Swapping side chains in a minibinder for a viral rhodanese domain

The target is a rhodanese domain-containing protein from Megaviricetes.

Target sequence: MGNTQSMKKINFEDMQTIIKNPELYLIINTLSISDQKCLIINTTLAEEEEIVINKYLKKNKNIRIIIYGKNCNDESIYKKYKQLLSLGFYNIFIFIGGMFEWLMLQDIYGKELFPTTKEELDFLRYKPNSILSIALLEN

Starting minibinder sequence: GGDEEEDEDFGDFKRKFIEELQQYIEHLRDEFAAPRKELRELQEELKNNDDDDDDDDLERKIARIRRELARIVYKLVEAEFILAQFILSQ

A model of the two together, with the target as the first chain:
């Protein structure tokens, strides 16, 4: 019985495969309310998430769940991951680069290869926040 | 005691590492702009070009720039992830 628990991470190519097979995957986002207008295609709407999760709790905990957030520093991904584990789900995968990576790649390769529910051209809105405190360095 | 200097030196090392990594991240973001602009210009040129001989040359340039941009995206995501993990370990 495996004694190692590690978070399963997927890349953008995996994500491209996932969105083409929406009946096989449950895609969940952890974006803020203000960021819900532009989602990776086939993402479960946040308002429907609880209903869908409860359905799979009763029926099929084998469902493959994909979690993504704003960017690679989005701590809400880990909170959602732990929540789903505690409910008994075990096929949980994380798209670490999140919306930031997806929109940068959409800008490069186009929306057919990196589709979203709405157009958002300003991918910098999704970049990780600056962590360095310049105020601590300023006299 | 050397312990106080060692603690301060380690704190200085962590601060410099964070600053250097953040400067690298900003550099990558800055490096993205020019090739992104060039990509858009080449894509527009390809749309308006009726000369078949030039299309192959334009497509090769576009492919090269896409590879450069994708490499920048990969490095940026990796660097930002490393920065976040390092800060969270403090």
């Amino acid at each position: 019985m495996g004694n190692t628990q590690s978070m399963k991470k997927i890349n953008f190519e995996d994500m491209q495969t996932i969105i083409k097979n929406p009946e096989l995957y449950l895609i969940i986002n952890t974006l803020s309310i203000s960021d819900q207008k532009c989602l990776i295609i086939n993402t479960t709407l946040a308002e429907e998430e609880e209903i869908v999760i409860n359905k799979y709790l009763k029926k099929n905990k084998n469902i493959r769940i994909i979690i993504y957030g704003k960017n690679c520093n989005d701590e809400s991904i880990y909170k959602k991951y732990k929540q789903l584990l505690s409910l008994g789900f075990y096929n949980i995968f994380i798209f670490i680069g999140g919306m930031f990576e997806w929109l940068m790649l959409q800008d490069i390769y186009g929306k057919e290869l990196f589709p979203t529910t709405k157009e958002e051209l300003d991918f910098l809105r999704y970049k990780p926040n600056s962590i360095l405190s310049i105020a601590l360095l300023e006299n | 005691g050397g312990d106080e200097e060692e603690d301060e030196d380690f704190g200085d090392f962590k601060r410099k590492f964070i600053e250097e990594l953040q400067q690298y991240i900003e550099h990558l973001r800055d490096e993205f702009a020019a090739p992104r602009k060039e990509l858009r210009e080449l894509q527009e040129e390809l749309k308006n070009n009726d000369d078949d001989d030039d299309d192959d040359d334009l497509e090769r340039k576009i492919a090269r720039i896409r590879r450069e941009l994708a490499r920048i995206v990969y490095k940026l995501v990796e660097a930002e992830f490393i920065l976040a993990q390092f800060i969270l370990s403090q």

All structures and binding outcomes here come from computer prediction, and none has been measured experimentally.

What happens in the first trial, which changes glutamine 22 to leucine in the binder's first helix?

Prediction: The swap is predicted to weaken binding, so the starting design remains the baseline. Gln22 only grazes the target's Ser130 and Ile131, and the leucine variant cannot be placed reliably. A polar side chain may suit this edge better, but such faint contacts explain little.

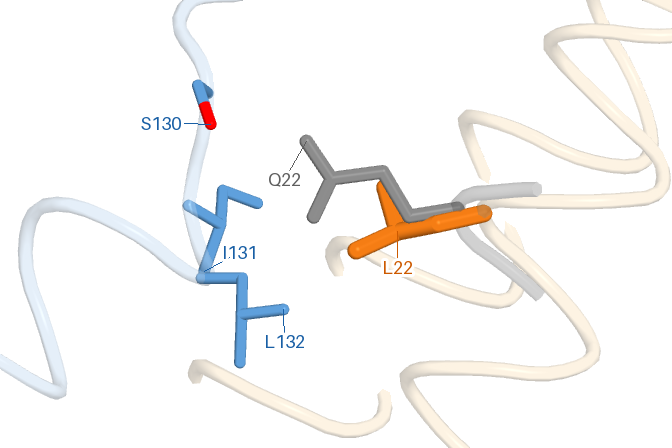
Glutamine 22 to leucine near target Ser130, Ile131 and Leu132, with the old side chain gray, the new one orange and target residues blue. In every panel, a dashed line is a polar contact in that particular model; the description keeps to bonds found in a majority of the models.

How does arginine 67 to lysine, in the binder's second helix, compare?

Prediction: It is predicted to improve binding and becomes the baseline. Arg67 has no lasting contact, whereas lysine, equally positive, brushes the target's Tyr109. Farther along, binder Gln85 gains a hydrogen bond to target Tyr78. Either may contribute.

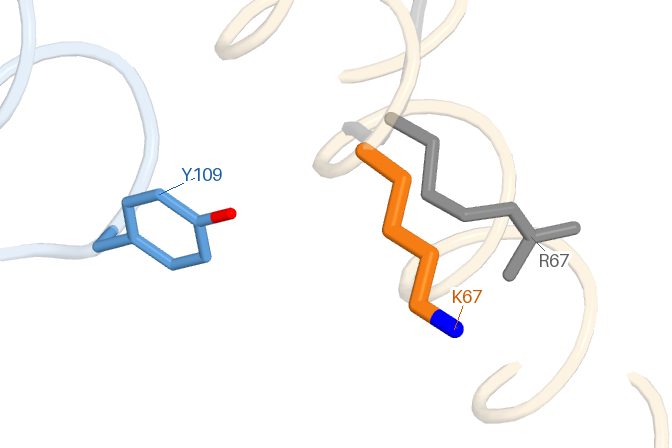
Arginine 67 to lysine beside target Tyr109.

What about arginine 36 to glutamine, in the binder's first helix?

Prediction: Binding is predicted to diminish sharply, and the swap is dropped. Arg36 lies against the target's Asp107 and forms a salt bridge with it. Glutamine is shorter and neutral, so losing that charge pair plausibly explains why no dependable complex emerges.

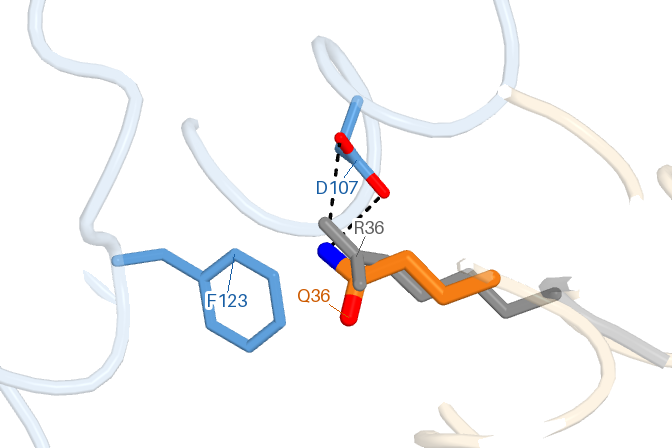
Arginine 36 to glutamine near target Asp107 and Phe123.

Suppose the binder changes lysine 67 to threonine. What follows?

Prediction: This is predicted to be harmful, so Lys67 stays. The light touch on target Tyr109 disappears, although binder Arg36 gains contact with target Phe123. Threonine's short, branched side chain also favors helices less than lysine does, which may add to the cost.

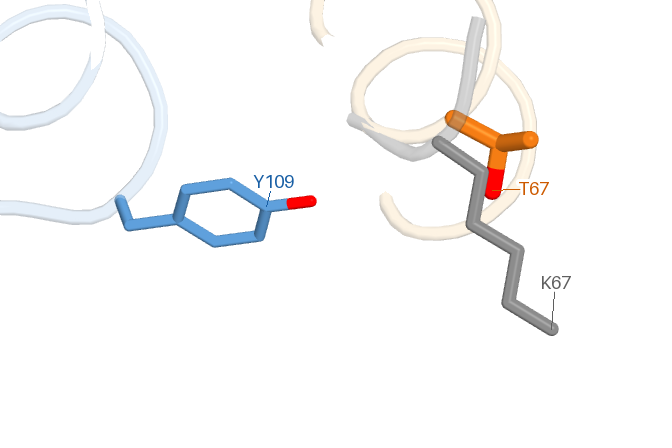
Lysine 67 to threonine beside target Tyr109.

What does arginine 40 to lysine do in the binder's first helix?

Prediction: The swap is predicted to be harmless but brings no gain, and the baseline stands. Both residues form a salt bridge with the target's Asp107 and a hydrogen bond to its backbone. Either long, positive side chain apparently serves.

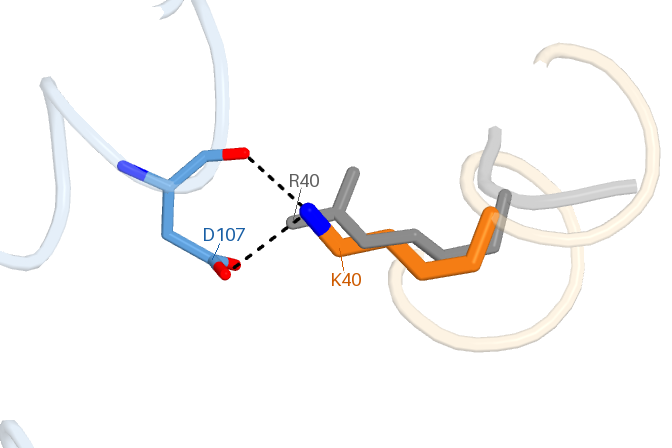
Arginine 40 to lysine beside target Asp107.

How does the binder's second helix respond to alanine 70 to tryptophan, valine 73 to glutamate and valine 77 to histidine together?

Prediction: The trio is predicted to impair binding severely and is discarded. In the baseline, Ala70 meets the target's Tyr109, Val73 meets Met104 and Leu105, and Val77 meets Glu101. The variant has no trustworthy placement. Added bulk or a charge against nonpolar surface could be responsible, but no swap is isolated.

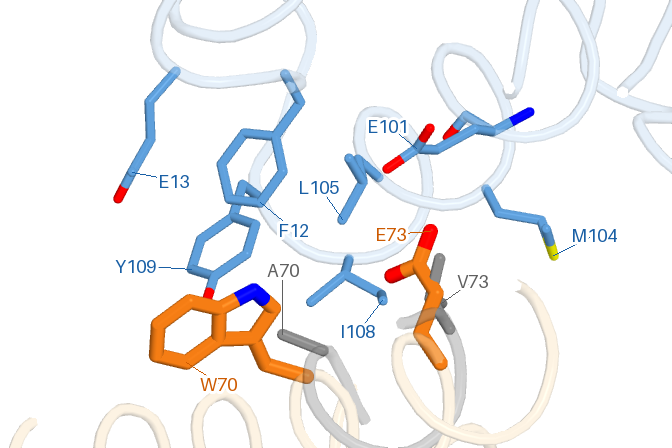
Alanine 70 to tryptophan and valine 73 to glutamate, overlaid on the baseline's pose near target Met104, Leu105 and Tyr109.

What if the binder combines arginine 36 to asparagine, alanine 70 to isoleucine and phenylalanine 81 to alanine?

Prediction: Binding is predicted to weaken greatly, and the baseline is unchanged. The swaps remove the charge paired with target Asp107, add bulk beside Tyr109, and delete a ring resting on Lys9, Cys72 and Ile96. No reliable complex is found. This echoes the earlier loss of Arg36, though any of the three could contribute.

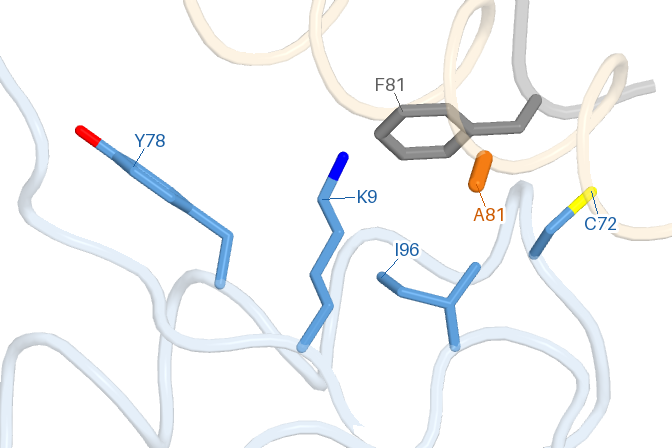
Phenylalanine 81 to alanine near target Lys9, Cys72, Tyr78 and Ile96.

What comes of leucine 69 to phenylalanine, in the binder's second helix?

Prediction: It is predicted to be very harmful, so Leu69 stays. Leucine nestles against the target's Ile108, while the variant cannot be positioned with confidence. Both side chains are hydrophobic, which suggests that shape matters here and the rigid ring fits poorly.

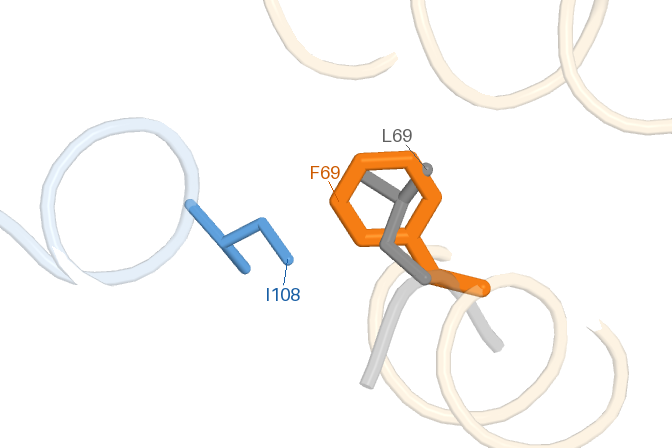
Leucine 69 to phenylalanine, overlaid on the baseline's pose beside target Ile108.

Another trial gives the binder lysine 67 to methionine, valine 73 to phenylalanine and phenylalanine 81 to tryptophan. How does it fare?

Prediction: The set is predicted to diminish binding steeply and is left behind. With no credible placement, the new contacts are unknown. Larger rings might crowd the target at Met104 and Leu105 or at Cys72 and Ile96, but their effects cannot be separated from the lost charge near Tyr109.

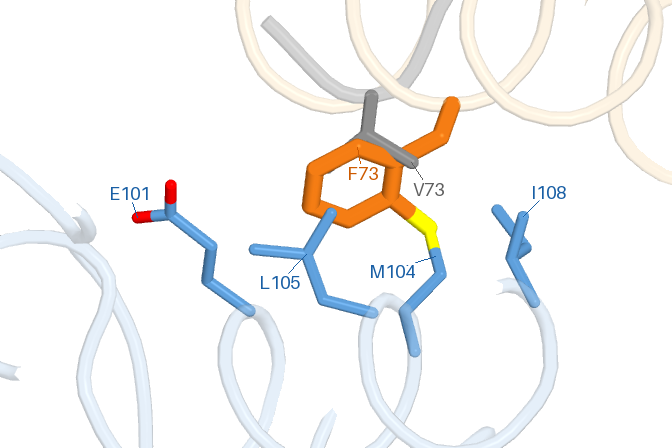
Valine 73 to phenylalanine near target Glu101, Met104, Leu105 and Ile108.

And arginine 29 to lysine, leucine 69 to phenylalanine and glutamate 80 to aspartate in the binder?

Prediction: These are predicted to impair binding heavily, and none is kept. Position 29 retains a positive charge that in the baseline lies near the target's positive Lys127, and the side chain touching target Cys72 and Pro128 gets shorter. The complex is again uncertain. Phe69 alone gives a large predicted loss, so little is learned about the other swaps.

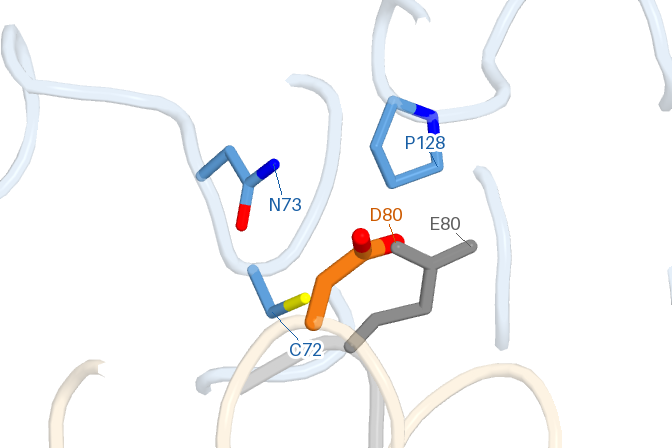
Glutamate 80 to aspartate, overlaid on the baseline's pose near target Cys72, Asn73 and Pro128.

What is the effect of glutamate 19 to arginine, in the binder's first helix?

Prediction: Binding is predicted to stay about the same, as does the baseline. Glu19 has no persistent contact, and arginine merely skims the target's Leu136. The position seems too peripheral for a charge reversal to matter.

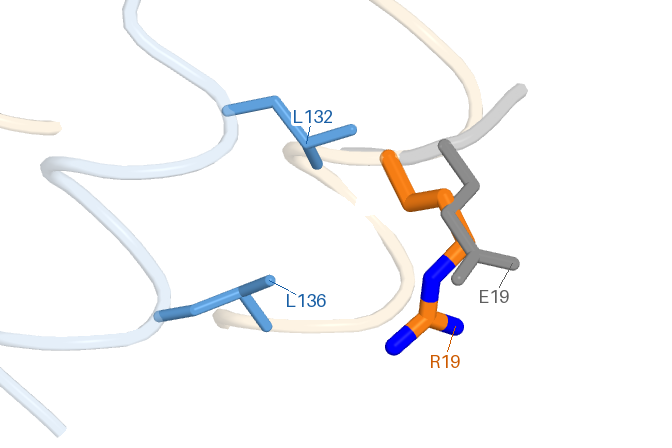
Glutamate 19 to arginine near target Leu132 and Leu136.

How does arginine 66 to glutamine, in the binder's second helix, turn out?

Prediction: This swap is predicted to strengthen binding and is carried forward. Both residues lie against the target's Ile108 and Tyr109, donate a hydrogen bond to the Ile108 backbone, and share a backbone hydrogen bond with Tyr109. Positive charge seems unnecessary, but the unchanged contacts do not explain the gain.

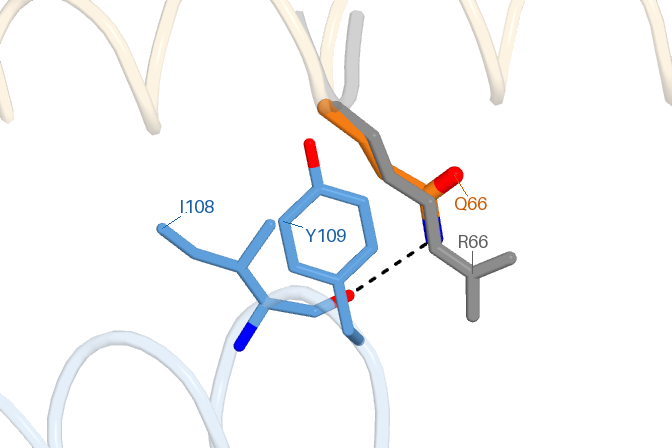
Arginine 66 to glutamine beside target Ile108 and Tyr109.

What if the same binder helix takes tyrosine 74 to glutamine, glutamate 80 to glutamine and alanine 84 to lysine?

Prediction: Together they are predicted to boost binding, and all three enter the baseline. Gln74 reaches the target's Phe12, where tyrosine had no stable contact, and Gln80 keeps the contact with Pro128. Lys84 touches target Asn73 as alanine did, but also reaches Ile131 and forms a salt bridge with Glu75. Meanwhile, binder Gln85 loses its hydrogen bond to target Tyr78, and binder Leu88 leaves Glu75. The new charge pair is a plausible contributor, but no single swap can be credited.

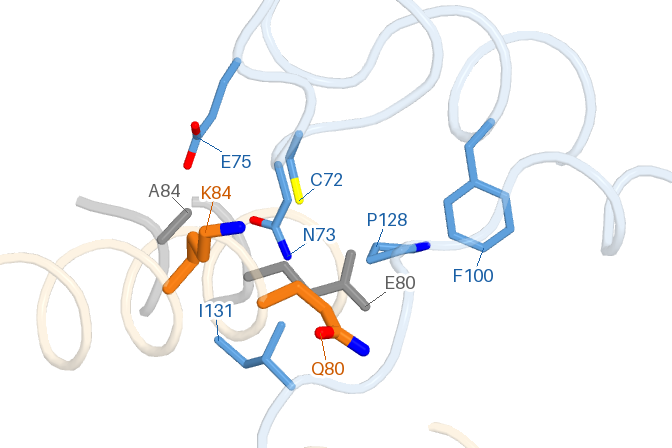
Glutamate 80 to glutamine and alanine 84 to lysine near target Asn73, Glu75, Pro128 and Ile131.

Returning to binder position 66, what does glutamine 66 to histidine do?

Prediction: It is predicted to weaken binding drastically, so Gln66 stays. The variant has no convincing placement. Arginine and glutamine are both flexible enough to reach the target's Ile108 backbone while lying along Tyr109, and histidine's compact ring may be unable to do both.

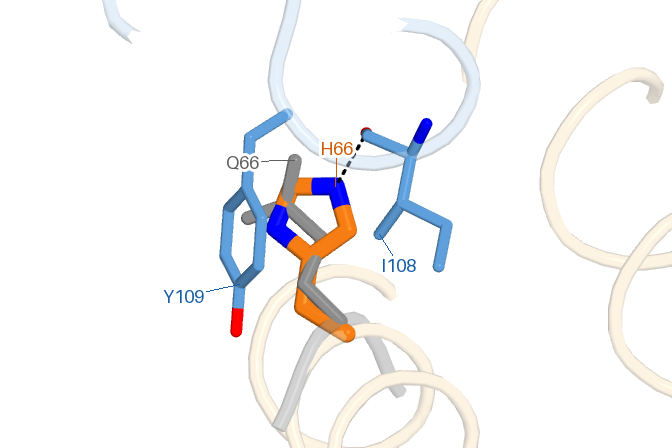
Glutamine 66 to histidine beside target Ile108 and Tyr109.

What about glutamate 4 to aspartate, near the start of the binder's first helix?

Prediction: The swap is predicted to be neutral and is not kept. The charge is preserved, and neither residue contacts the target consistently.

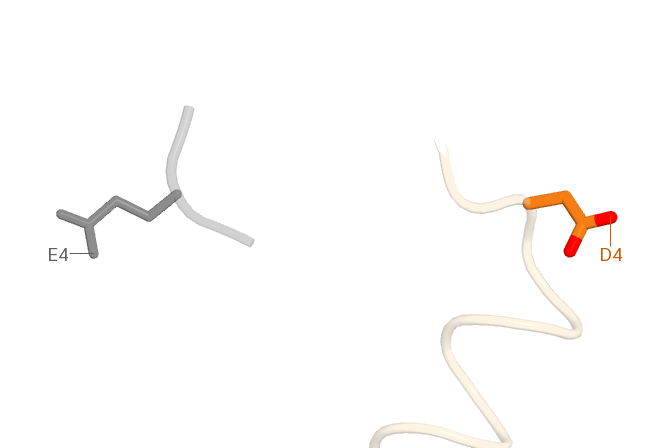
Glutamate 4 to aspartate, with the old binder overlaid on the new pose and no target residue close enough to draw.

How does the binder fare with alanine 70 to asparagine?

Prediction: The swap is predicted to be helpful and joins the baseline. Alanine touches only the target's Tyr109, while asparagine hydrogen bonds to it and also meets Phe12 and Leu105. Elsewhere, binder Gln74 hydrogen bonds to target Glu101, Gln80 touches target Cys72, and Gln85 regains its bond to target Tyr78. A modest polar side chain seems to fill the space well. Tryptophan and isoleucine appeared here only alongside other swaps, so their own effects are unknown.

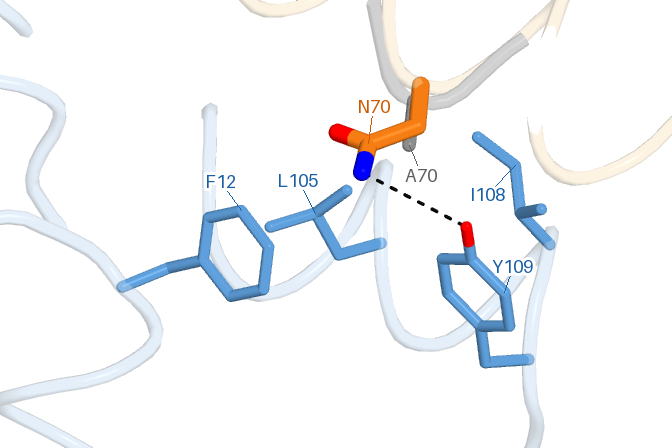
Alanine 70 to asparagine among target Phe12, Leu105, Ile108 and Tyr109.

What follows from lysine 37 to arginine, in the binder's first helix?

Prediction: Binding is predicted to be essentially unchanged, and Lys37 stays. Although it neighbors Arg36, this position makes no regular target contact with either residue.

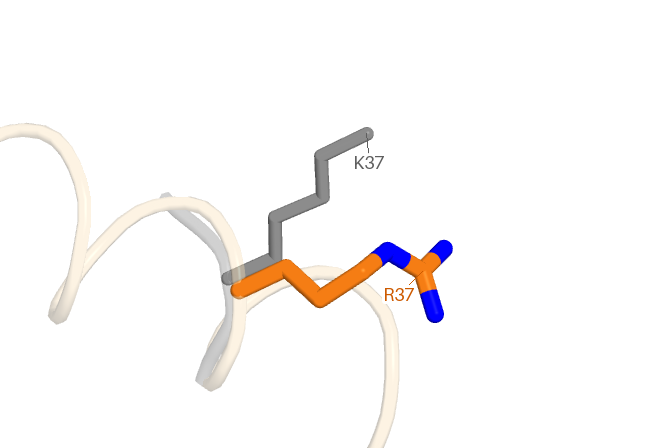
Lysine 37 to arginine, with no target residue close enough to draw.

On the current baseline, what does the binder's arginine 40 to lysine do?

Prediction: It is again predicted to be harmless and is not adopted. Lysine keeps the salt bridge with target Asp107 and adds a hydrogen bond to its backbone, while binder Lys84 gains contact with target Ile131. Extra contacts do not always bring a predicted gain.

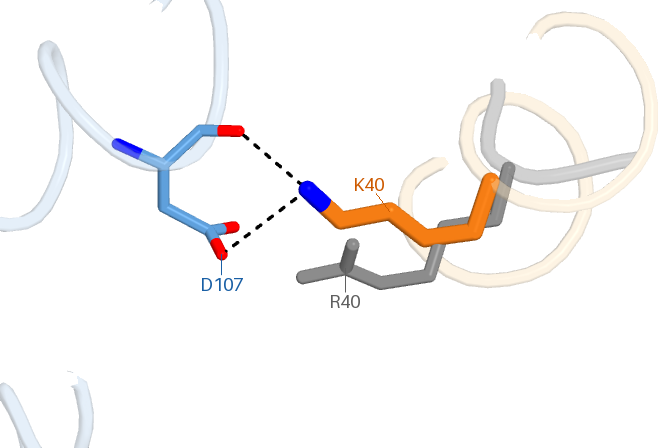
Arginine 40 to lysine next to target Asp107.

The best design overall carries Gln66, Lys67, Asn70, Gln74, Gln80 and Lys84, all in the second helix. It is predicted to bind far better than the starting design, with a confidently modelled interface.

Final sequence: GGDEEEDEDFGDFKRKFIEELQQYIEHLRDEFAAPRKELRELQEELKNNDDDDDDDDLERKIARIQKELNRIVQKLVEAQFILKQFILSQ

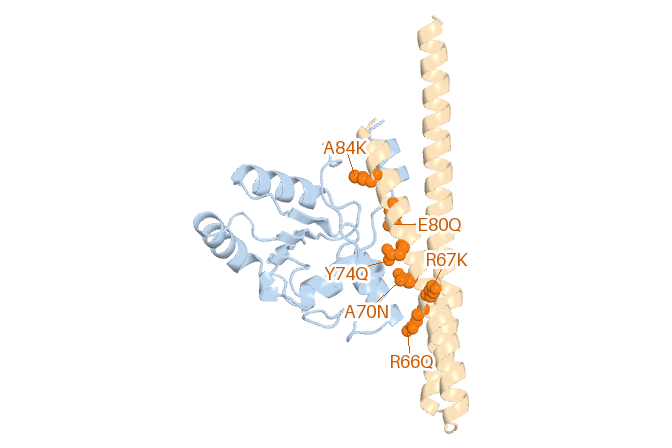
The whole final complex, with the target pale blue, the binder pale orange and side chains that differ from the start as orange spheres.

The predictions favor a binder that covers the target's helical stretch from Phe100 to Tyr109 with well-fitted nonpolar side chains. Binder Phe32, Leu39 and Leu69 meet target Ile108, while Val73, Leu76 and Val77 cover Phe100, Glu101, Met104 and Leu105. Farther along, binder Phe81 rests on target Lys9, Cys72 and Ile96, and Leu83 and Ile87 on Ile131. Of these, only Leu69 is tested alone.

Around that surface, the predictions favor positive charge facing target Asp107, with arginine at binder position 36 and arginine or lysine at 40. Near target Ile108 and Tyr109, they favor glutamine at 66, lysine at 67 and asparagine at 70. Binder Gln74, Gln80 and Lys84 are favored as a group, with the lysine pairing with target Glu75.

The predictions argue against leucine at binder position 22, glutamine at 36, histidine at 66, threonine at 67 and phenylalanine at 69. They also disfavor the combinations that enlarge or charge position 73 or resize position 81, although the individual causes remain unresolved.